Designing a minibinder against a GntR family regulator

The target is a DNA-binding transcriptional regulator of the GntR family from Amycolatopsis, possibly just one domain of it. The binding site is a largely nonpolar helical patch bordered by charged side chains and loops. All structures and outcomes here are computed predictions, and none comes from an experiment.

Target sequence: MNLAARSGAAGATHVRNSLRRAIVTGDLVPGQRIVAAEVGTALGATRSCVRQALHELAAEGLIDRVRGSNARVRAVPIGEVVEILECRQVLDGLLAARAAVRATDEEHRRLRAAGNRLAAAAERGEPVECFRLGDELHDLVVGLSRHPTAAGIVSRLDARVARLRFRVSLRPGRLRDSAREHAAIVQAVAGRHPVAAERAAREHVRSLIAAIVGHHEKEPLC

Starting binder, 65 residues: MSKEEKEEKIKYIKNKAYDLLWSYFKYLVSLMKKGKITSKEADKAFKKFAKEVEKLKDEAIKKIL

Folding the sequences together gives this model.
């Protein structure tokens, strides 16, 4: 009998993408052990495909290899979180500026509607909806920029910091501050002001860095 | 137990509490995407869960101190 386990470069890519998705979505949490044999069974992949995928994820900074075939989801150090977000400042600024130039009038109306929903959720003190709508608004701006190169980089960088962004968003006052920051981005992008859009997006990320650093000083985030 | 050991245990407890909140958040969002709950239901559930997680975290930390 010939068992059709996933193999080769395509198999390794499938395993890597599946594990990356699990890390990003939180199905695999920081410090969680990854056992290669269990991954191979769950995804129908050969051991060599799993090993290759784990090697690639380690190179991406998403896991730590431990002795033998063990791996763990990497807990990102605070200094690296700050470095990642400094890169995000530049990239988010670029994406917002491009969106301000490139989006259609209808796309701007969708962006304003998303911003209004976020503001309303923040007034009602709805953390789940605020975080979800903030992510949705970011995805809209990224899409409107029509800049797939920067979008891909931002996506990979966010994989390592999304949990900390969520944790910080639960702090008192953060929902209101974030809603105000998003409103400034929406106003600048929908108003077709690329310089103001870049500045508003950079300020939002700067504010997030400040919140993360301040939180870490009181309650280390490791 | 040393001061350093207590601090590491407290950090571990706090991190596990936030991991629980993150996992539950992702679960609630998945239910919203499937149309199984509304956003209001998700936020109500999250707030209730977060209150219980906070209580358990505080109790666990108090036992260490």
């Amino acid at each position: 009998m010939n068992l059709a386990a996933r193999s080769g470069a395509a198999g390794a890519t499938h395993v890597r993408n599946s594990l990356r998705r699990a890390i990003v979505t939180g199905d695999l949490v920081p410090g969680q052990r990854i056992v290669a044999a269990e991954v191979g069974t769950a995804l129908g992949a050969t051991r060599s495909c799993v090993r290759q995928a784990l090697h690639e994820l380690a190179a991406e900074g998403l896991i730590d290899r431990v002795r033998g075939s063990n791996a763990r989801v990497r807990a990102v150090p605070i200094g690296e979180v700050v470095e990642i977000l400094e890169c995000r400042q530049v990239l988010d600024g670029l994406l917002a500026a491009r969106a301000a130039v490139r989006a259609t009038d209808e796309e701007h109306r969708r962006l304003r509607a998303a911003g209004n929903r976020l503001a309303a959720a923040a007034e009602r003190g709805e953390p789940v909806e605020c975080f979800r709508l903030g992510d949705e608004l970011h995805d809209l701006v990224v899409g409107l920029s029509r800049h797939p190169t920067a979008a891909g980089i931002v996506s990979r960088l966010d994989a390592r910091v999304a949990r900390l962004r969520f944790r910080v968003s639960l702090r008192p006052g953060r929902l209101r501050d974030s809603a105000r920051e998003h409103a400034a981005i929406v106003q600048a992008v929908a108003g077709r002001h690329p310089v103001a859009a870049e500045r508003a997006a950079r300020e939002h990320v700067r504010s997030l860095i400040a919140a993360i650093v301040g939180h870490h000083e009181k309650e280390p985030l490791c | 137990m040393s001061k350093e050991e207590k601090e590491e245990k407290i950090k571990y407890i706090k991190n596990k509490a936030y991991d629980l909140l993150w996992s539950y958040f992702k679960y609630l969002v998945s239910l919203m995407k499937k149309g199984k709950i509304t956003s209001k239901e998700a936020d109500k559930a999250f707030k209730k869960f977060a209150k219980e997680v906070e209580k358990l975290k505080d109790e666990a930390i108090k036992k260490i101190l």

On the target, P127, V128, F131, F166 and L170 form the patch, with R132, R163, R167, E126 and E129 around it. The binder meets it with two helices. Each variant is compared with the parent sequence, meaning the best design so far.

What does L21W do in the binder's first helix? It ranks far lower. L21 only grazes target F166 and L170, and with tryptophan there is no reliable model of the complex. The bulky ring may need more room than this position offers.

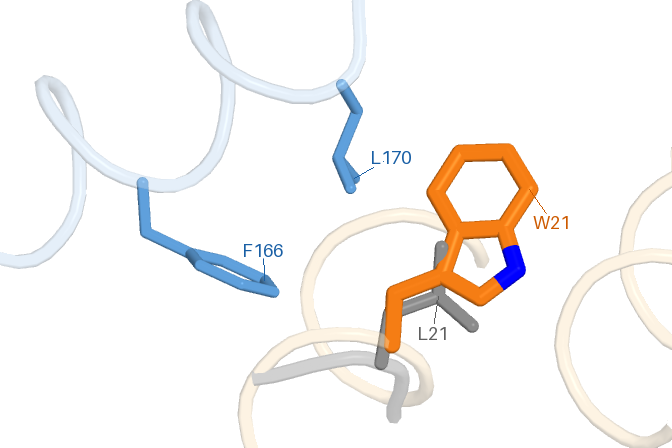
L21W beside target F166 and L170, with the old side chain in gray, the new one in orange and target residues in blue. The close-ups each come from a single predicted structure, whose polar contacts are dashed; the text follows the consensus of the predictions, so the two can differ.

How does M32F+F46M, one mutation in each helix, fare? The calculation strongly disfavors it. In the parent sequence, M32 rests on target R132, and F46 spans target P127, V128, F166 and L170. The variant has no dependable bound arrangement. Losing the broad ring at 46 is a plausible cause, but either mutation could be responsible.

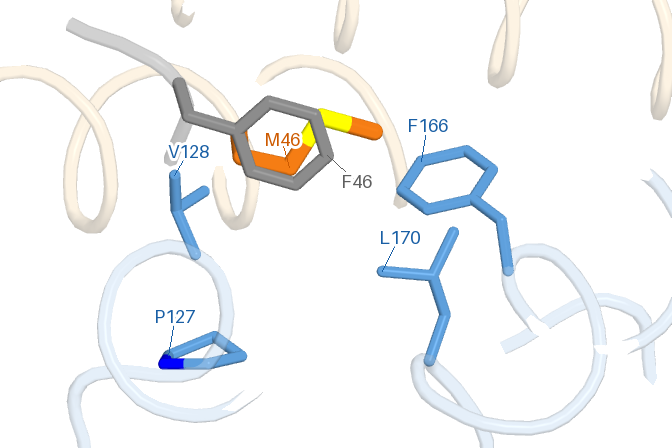
F46M with target P127, V128, F166 and L170.

What happens with K26D+D43P? Computed binding falls sharply, and the binder cannot be placed with confidence. K26 normally lies against target T25, while D43 hydrogen-bonds to the backbone of target V128 and E129. Proline cannot make those bonds and may distort the second helix, though its effect is not separated from that of K26D.

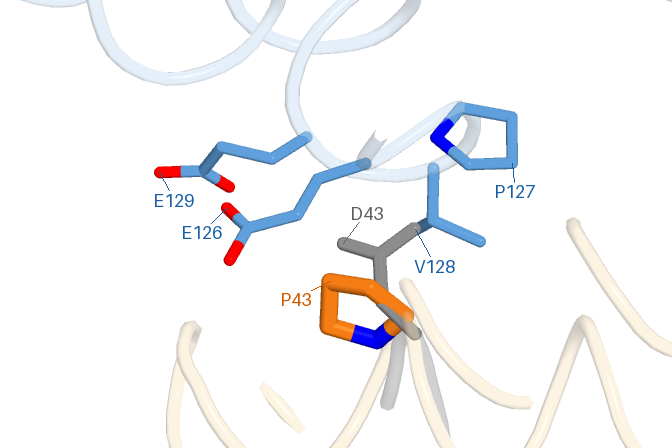
D43P laid onto the earlier design's pose, with target E126, P127, V128 and E129.

And K47N, in the second helix? It is far inferior by the score, with no trustworthy docking. K47 donates a hydrogen bond to the backbone of target G125. Asparagine can also donate, but may be too short to reach.

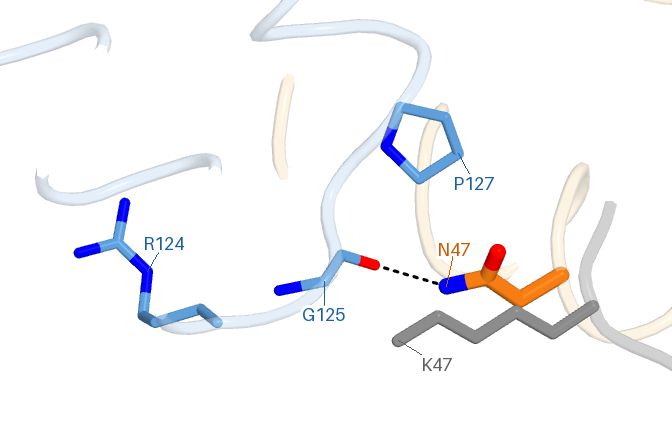
K47N near target R124, G125 and P127.

Where does K14H+W22L land? It ranks far below the parent sequence, and its position on the target is uncertain. K14 lies against target E219, and W22 covers target A162, R163 and F166. Leucine offers much less surface than tryptophan and histidine is mostly uncharged, so both mutations could contribute.

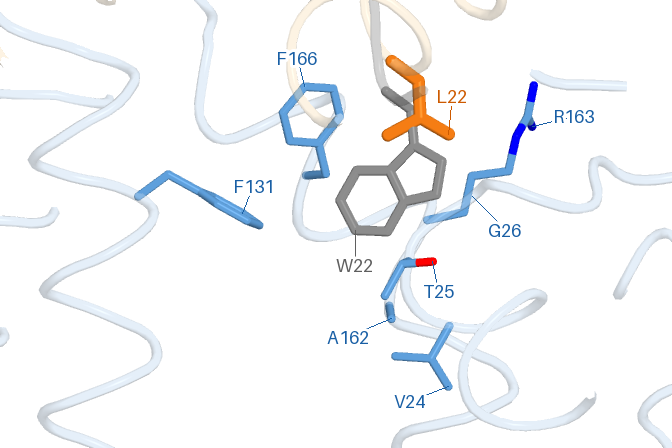
W22L with target V24, F131, A162, R163 and F166.

What comes of A50M in the second helix? The modelled interface improves. Alanine makes no lasting contact with the target, whereas methionine reaches target L170. Its long, flexible, nonpolar side chain probably extends coverage of the hydrophobic patch. A50M is carried forward.

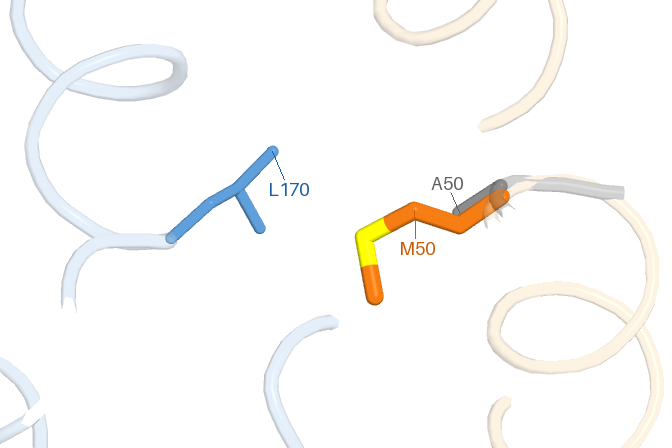
A50M next to target L170.

What about reversing a charge with D43R? Computed binding goes down. D43 sits near the like-charged target E126, and arginine makes salt bridges with both E126 and E129. However, it approaches the positive target R124 and gives up the backbone hydrogen bonds to target V128 and E129.

Binder F25 gains contact with target R132, but binder F46 leaves target P127 and L170, and binder K47 loses its bond to target G125. The backbone bonds, which may hold the second helix in place, seem worth more than the new charge pairs.

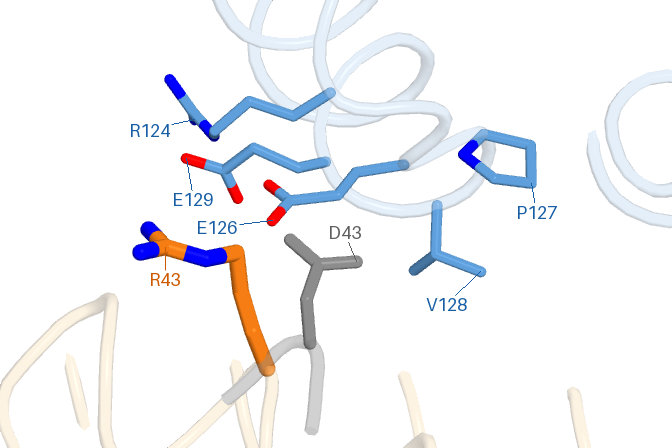
D43R among target R124, E126, V128 and E129.

How does N15D+L28V in the first helix compare? It is disfavored by the calculation. D15 turns a hydrogen bond with target R167 into a salt bridge, V28 sits more firmly on target V128, and binder K47 gains contact with target P127. Binder Y18, meanwhile, loses a hydrogen bond to target E219. These contacts do not clearly explain the decline.

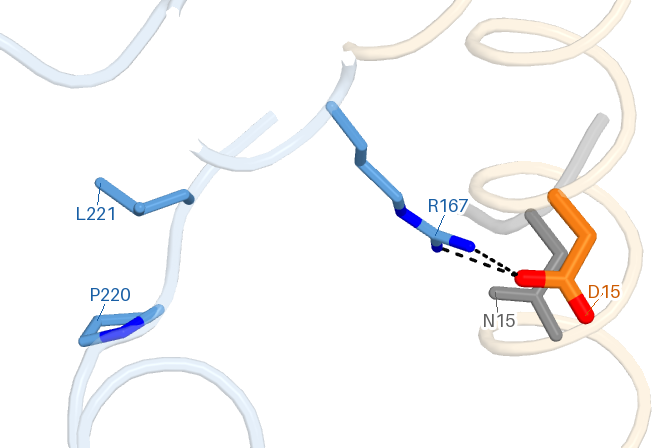
N15D with target R167, P220 and L221.

What does K26W bring? This variant is superior by the score. Tryptophan lies against target T25 as lysine did, but offers a broad, flat face. Binder W22 now touches target V24 and hydrogen-bonds to its backbone, and binder N15 meets target C222, although the bond from binder Y18 to target E219 goes. The ring may help seat the first helix against this edge of the site. K26W joins A50M in the parent sequence.

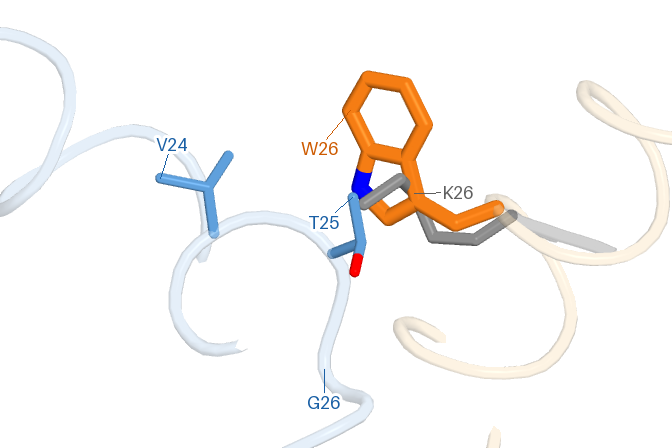
K26W beside target V24, T25 and G26.

What if F46G removes a side chain altogether? The modelled interface deteriorates. Glycine keeps none of the contacts with target P127, V128, F166 and L170. Binder F25 picks up target P127 and L170, and binder W26 reaches target F131, which may partly compensate. Binder N15 loses target C222.

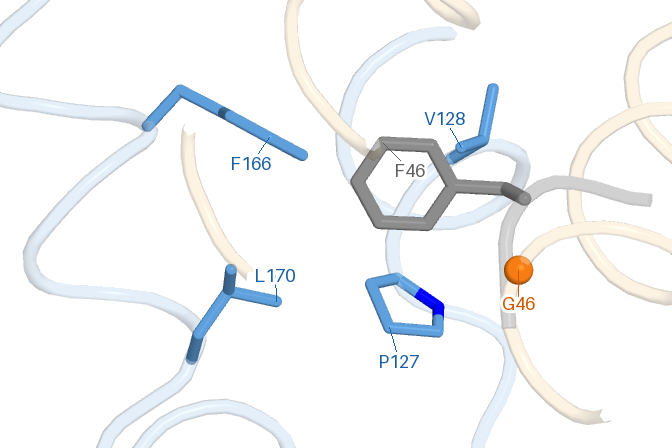
F46G with target P127, V128, F166 and L170.

How does the calculation treat D19V+F46T? It is heavily disfavored, and no convincing complex emerges. Valine cannot keep the salt bridge from D19 to target R163, and threonine is small and polar for the patch under F46. Since glycine alone at 46 costs less, the missing salt bridge may matter, but D19V is not tried by itself.

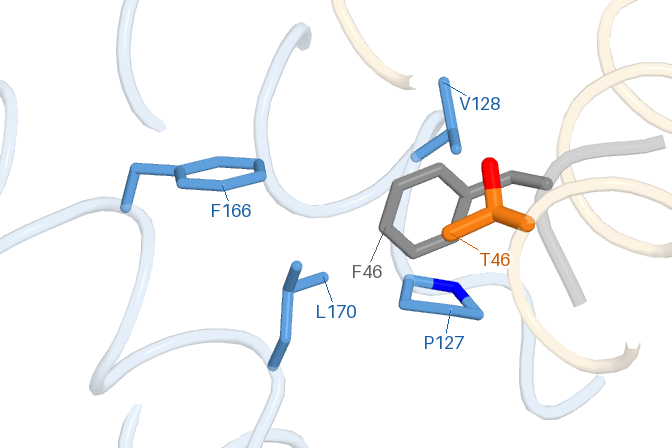
F46T facing target P127, V128, F166 and L170.

What is the effect of S39V in the second helix? It ranks lower. Serine only brushes target E129 in this parent sequence, and valine presses against it, while binder M32 loses contact with target R132. Valine is a relatively poor helix former, but the cause is unclear.

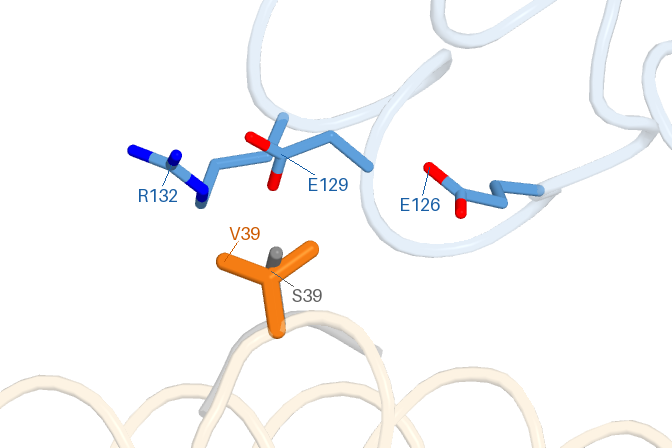
S39V near target E126, E129 and R132.

And F25Q, in the first helix? Computed binding drops steeply. Glutamine still touches target V128, F131 and F166, and binder W26 even adds contact with target F131 and a hydrogen bond to the backbone of target V24. The likely trouble is a polar amide replacing an aromatic ring among nonpolar neighbors. Touching the same residues does not mean suiting them.

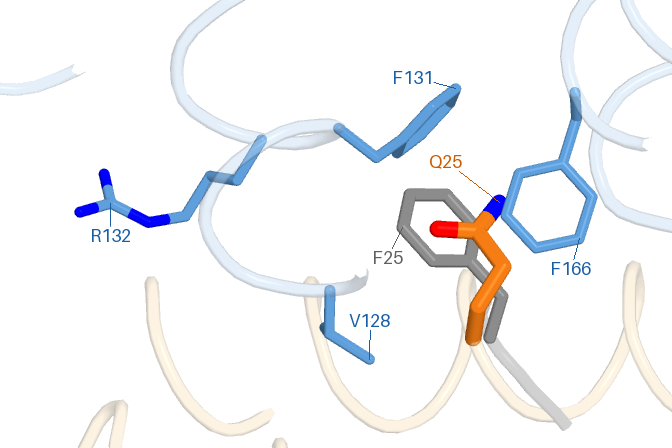
F25Q with target V128, F131, R132 and F166.

How do the neighboring mutations F46L+K47R fare? They are much inferior by the score. Arginine keeps the hydrogen bond to the backbone of target G125 but loses lysine's contact with target P127. Leucine retains only target V128 from the patch that F46 covers. Binder N15 also loses target C222, and binder Y18 loses target L170. Thinner packing probably hurts, though the cost cannot be divided between the two mutations.

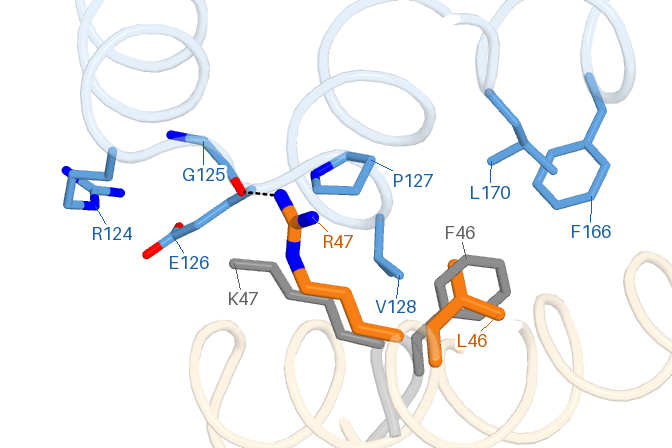
F46L+K47R with target G125, P127, V128, F166 and L170.

What does V29A change in the first helix? The ranking stays about level. Valine hardly reaches target R132, and alanine has no steady partner. Binder Y18 slips off target L170 at no evident cost. Position 29 appears peripheral, and the parent sequence keeps valine.

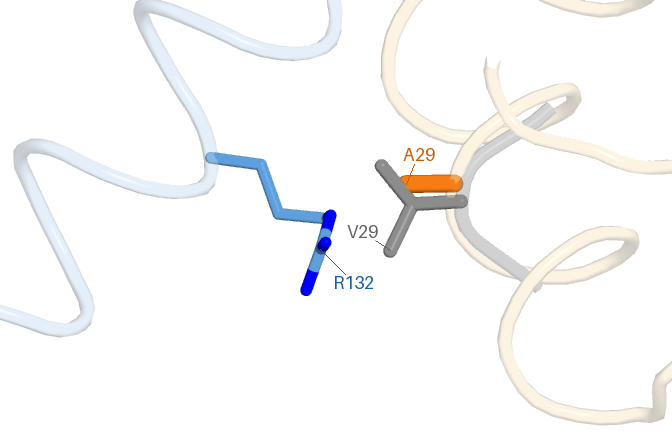
V29A next to target R132.

What about S39P? Computed binding is essentially unchanged, and serine stays. Like valine, proline leans on target E129 while binder M32 loses target R132, so the contacts do not explain why the two variants differ. Proline is often tolerated near the start of a helix, which may apply here.

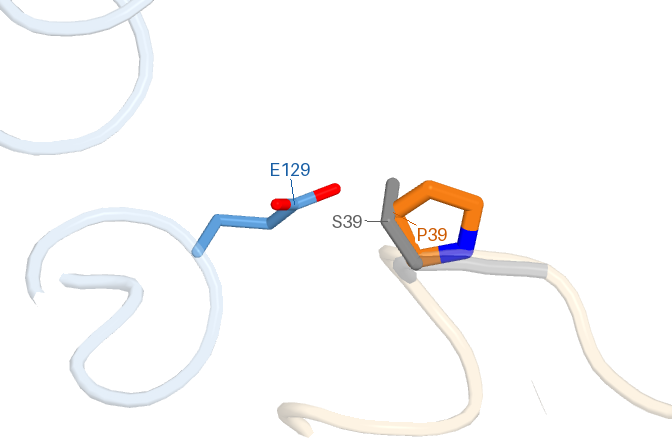
S39P beside target E129.

Where does S23R+F25Y, in the first helix, stand? It is favored by the calculation. S23 hydrogen-bonds to the backbone of target G26, whereas arginine lies along G26 and forms a salt bridge with target D27. Tyrosine preserves the ring's contacts with target V128, F131 and F166, and adds a hydrogen bond to the backbone of target R132.

Binder N15 loses target C222, and binder W22 packs less against target V24. The new polar links plausibly outweigh these losses, though neither mutation can be credited alone. Both enter the parent sequence.

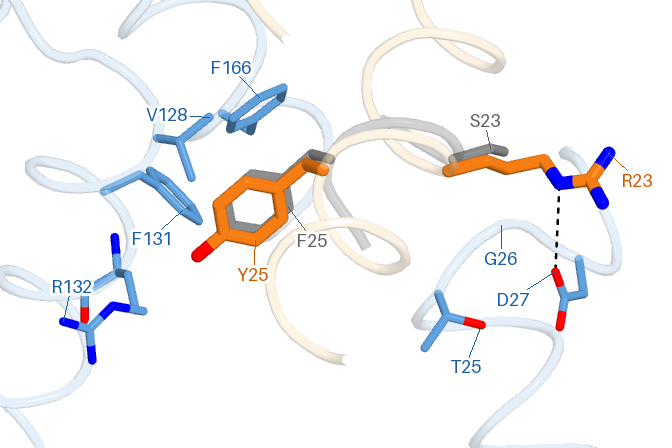
S23R+F25Y with target G26, D27, V128, F131, R132 and F166.

What does F46W do in the second helix? The modelled interface gets worse. Tryptophan still covers target V128, F166 and L170, but both it and binder K47 lose touch with target P127. The larger ring seems to fit this part of the patch less well than phenylalanine, which is retained.

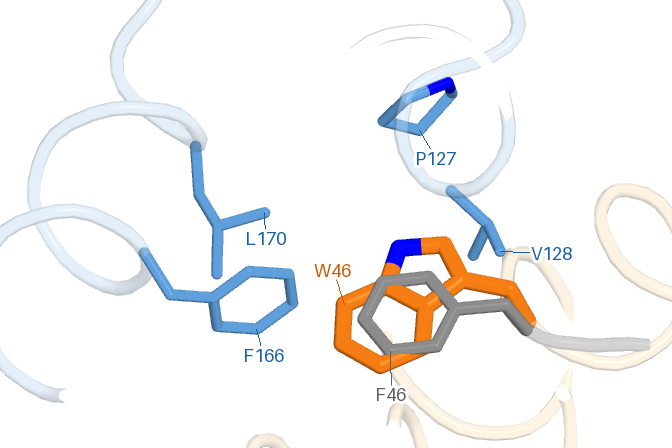
F46W with target P127, V128, F166 and L170.

The best design overall carries S23R+F25Y+K26W+A50M. It ranks far above the starting binder, and its interface is predicted with confidence.

Final binder: MSKEEKEEKIKYIKNKAYDLLWRYYWYLVSLMKKGKITSKEADKAFKKFMKEVEKLKDEAIKKIL

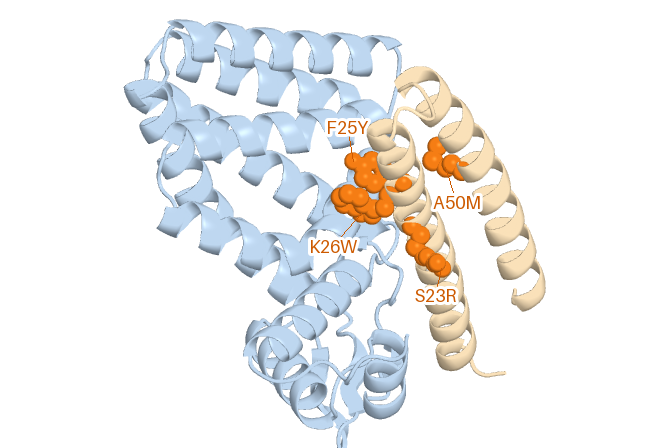
The whole final complex, with the target in pale blue, the binder in pale orange and side chains that differ from the start as orange spheres.

What, then, does this target want from a binder? The predictions favor an aromatic core, with binder W22, Y25 and F46 all meeting target F166 and together covering the surrounding patch. Position 25 appears to need a ring, and position 46 does best with phenylalanine. At the margins, the calculation prefers methionine at binder position 50 against target L170 and tryptophan at 26 against target T25.

Around that core, the favored design uses well-placed polar groups. Binder D43 and K47 bond to the target's backbone, D43 at V128 and E129 and K47 at G125. Binder K14, D19 and R23 pair with target E219, R163 and D27 respectively, and binder N15 hydrogen-bonds to target R167. Several of these roles rest on the modelled contacts, without a single mutation to isolate them.

The predictions argue against tryptophan at binder position 21, glutamine at 25, valine at 39, asparagine at 47, and either glycine or tryptophan at 46. They also disfavor trading the backbone hydrogen bonds of binder D43 for salt bridges.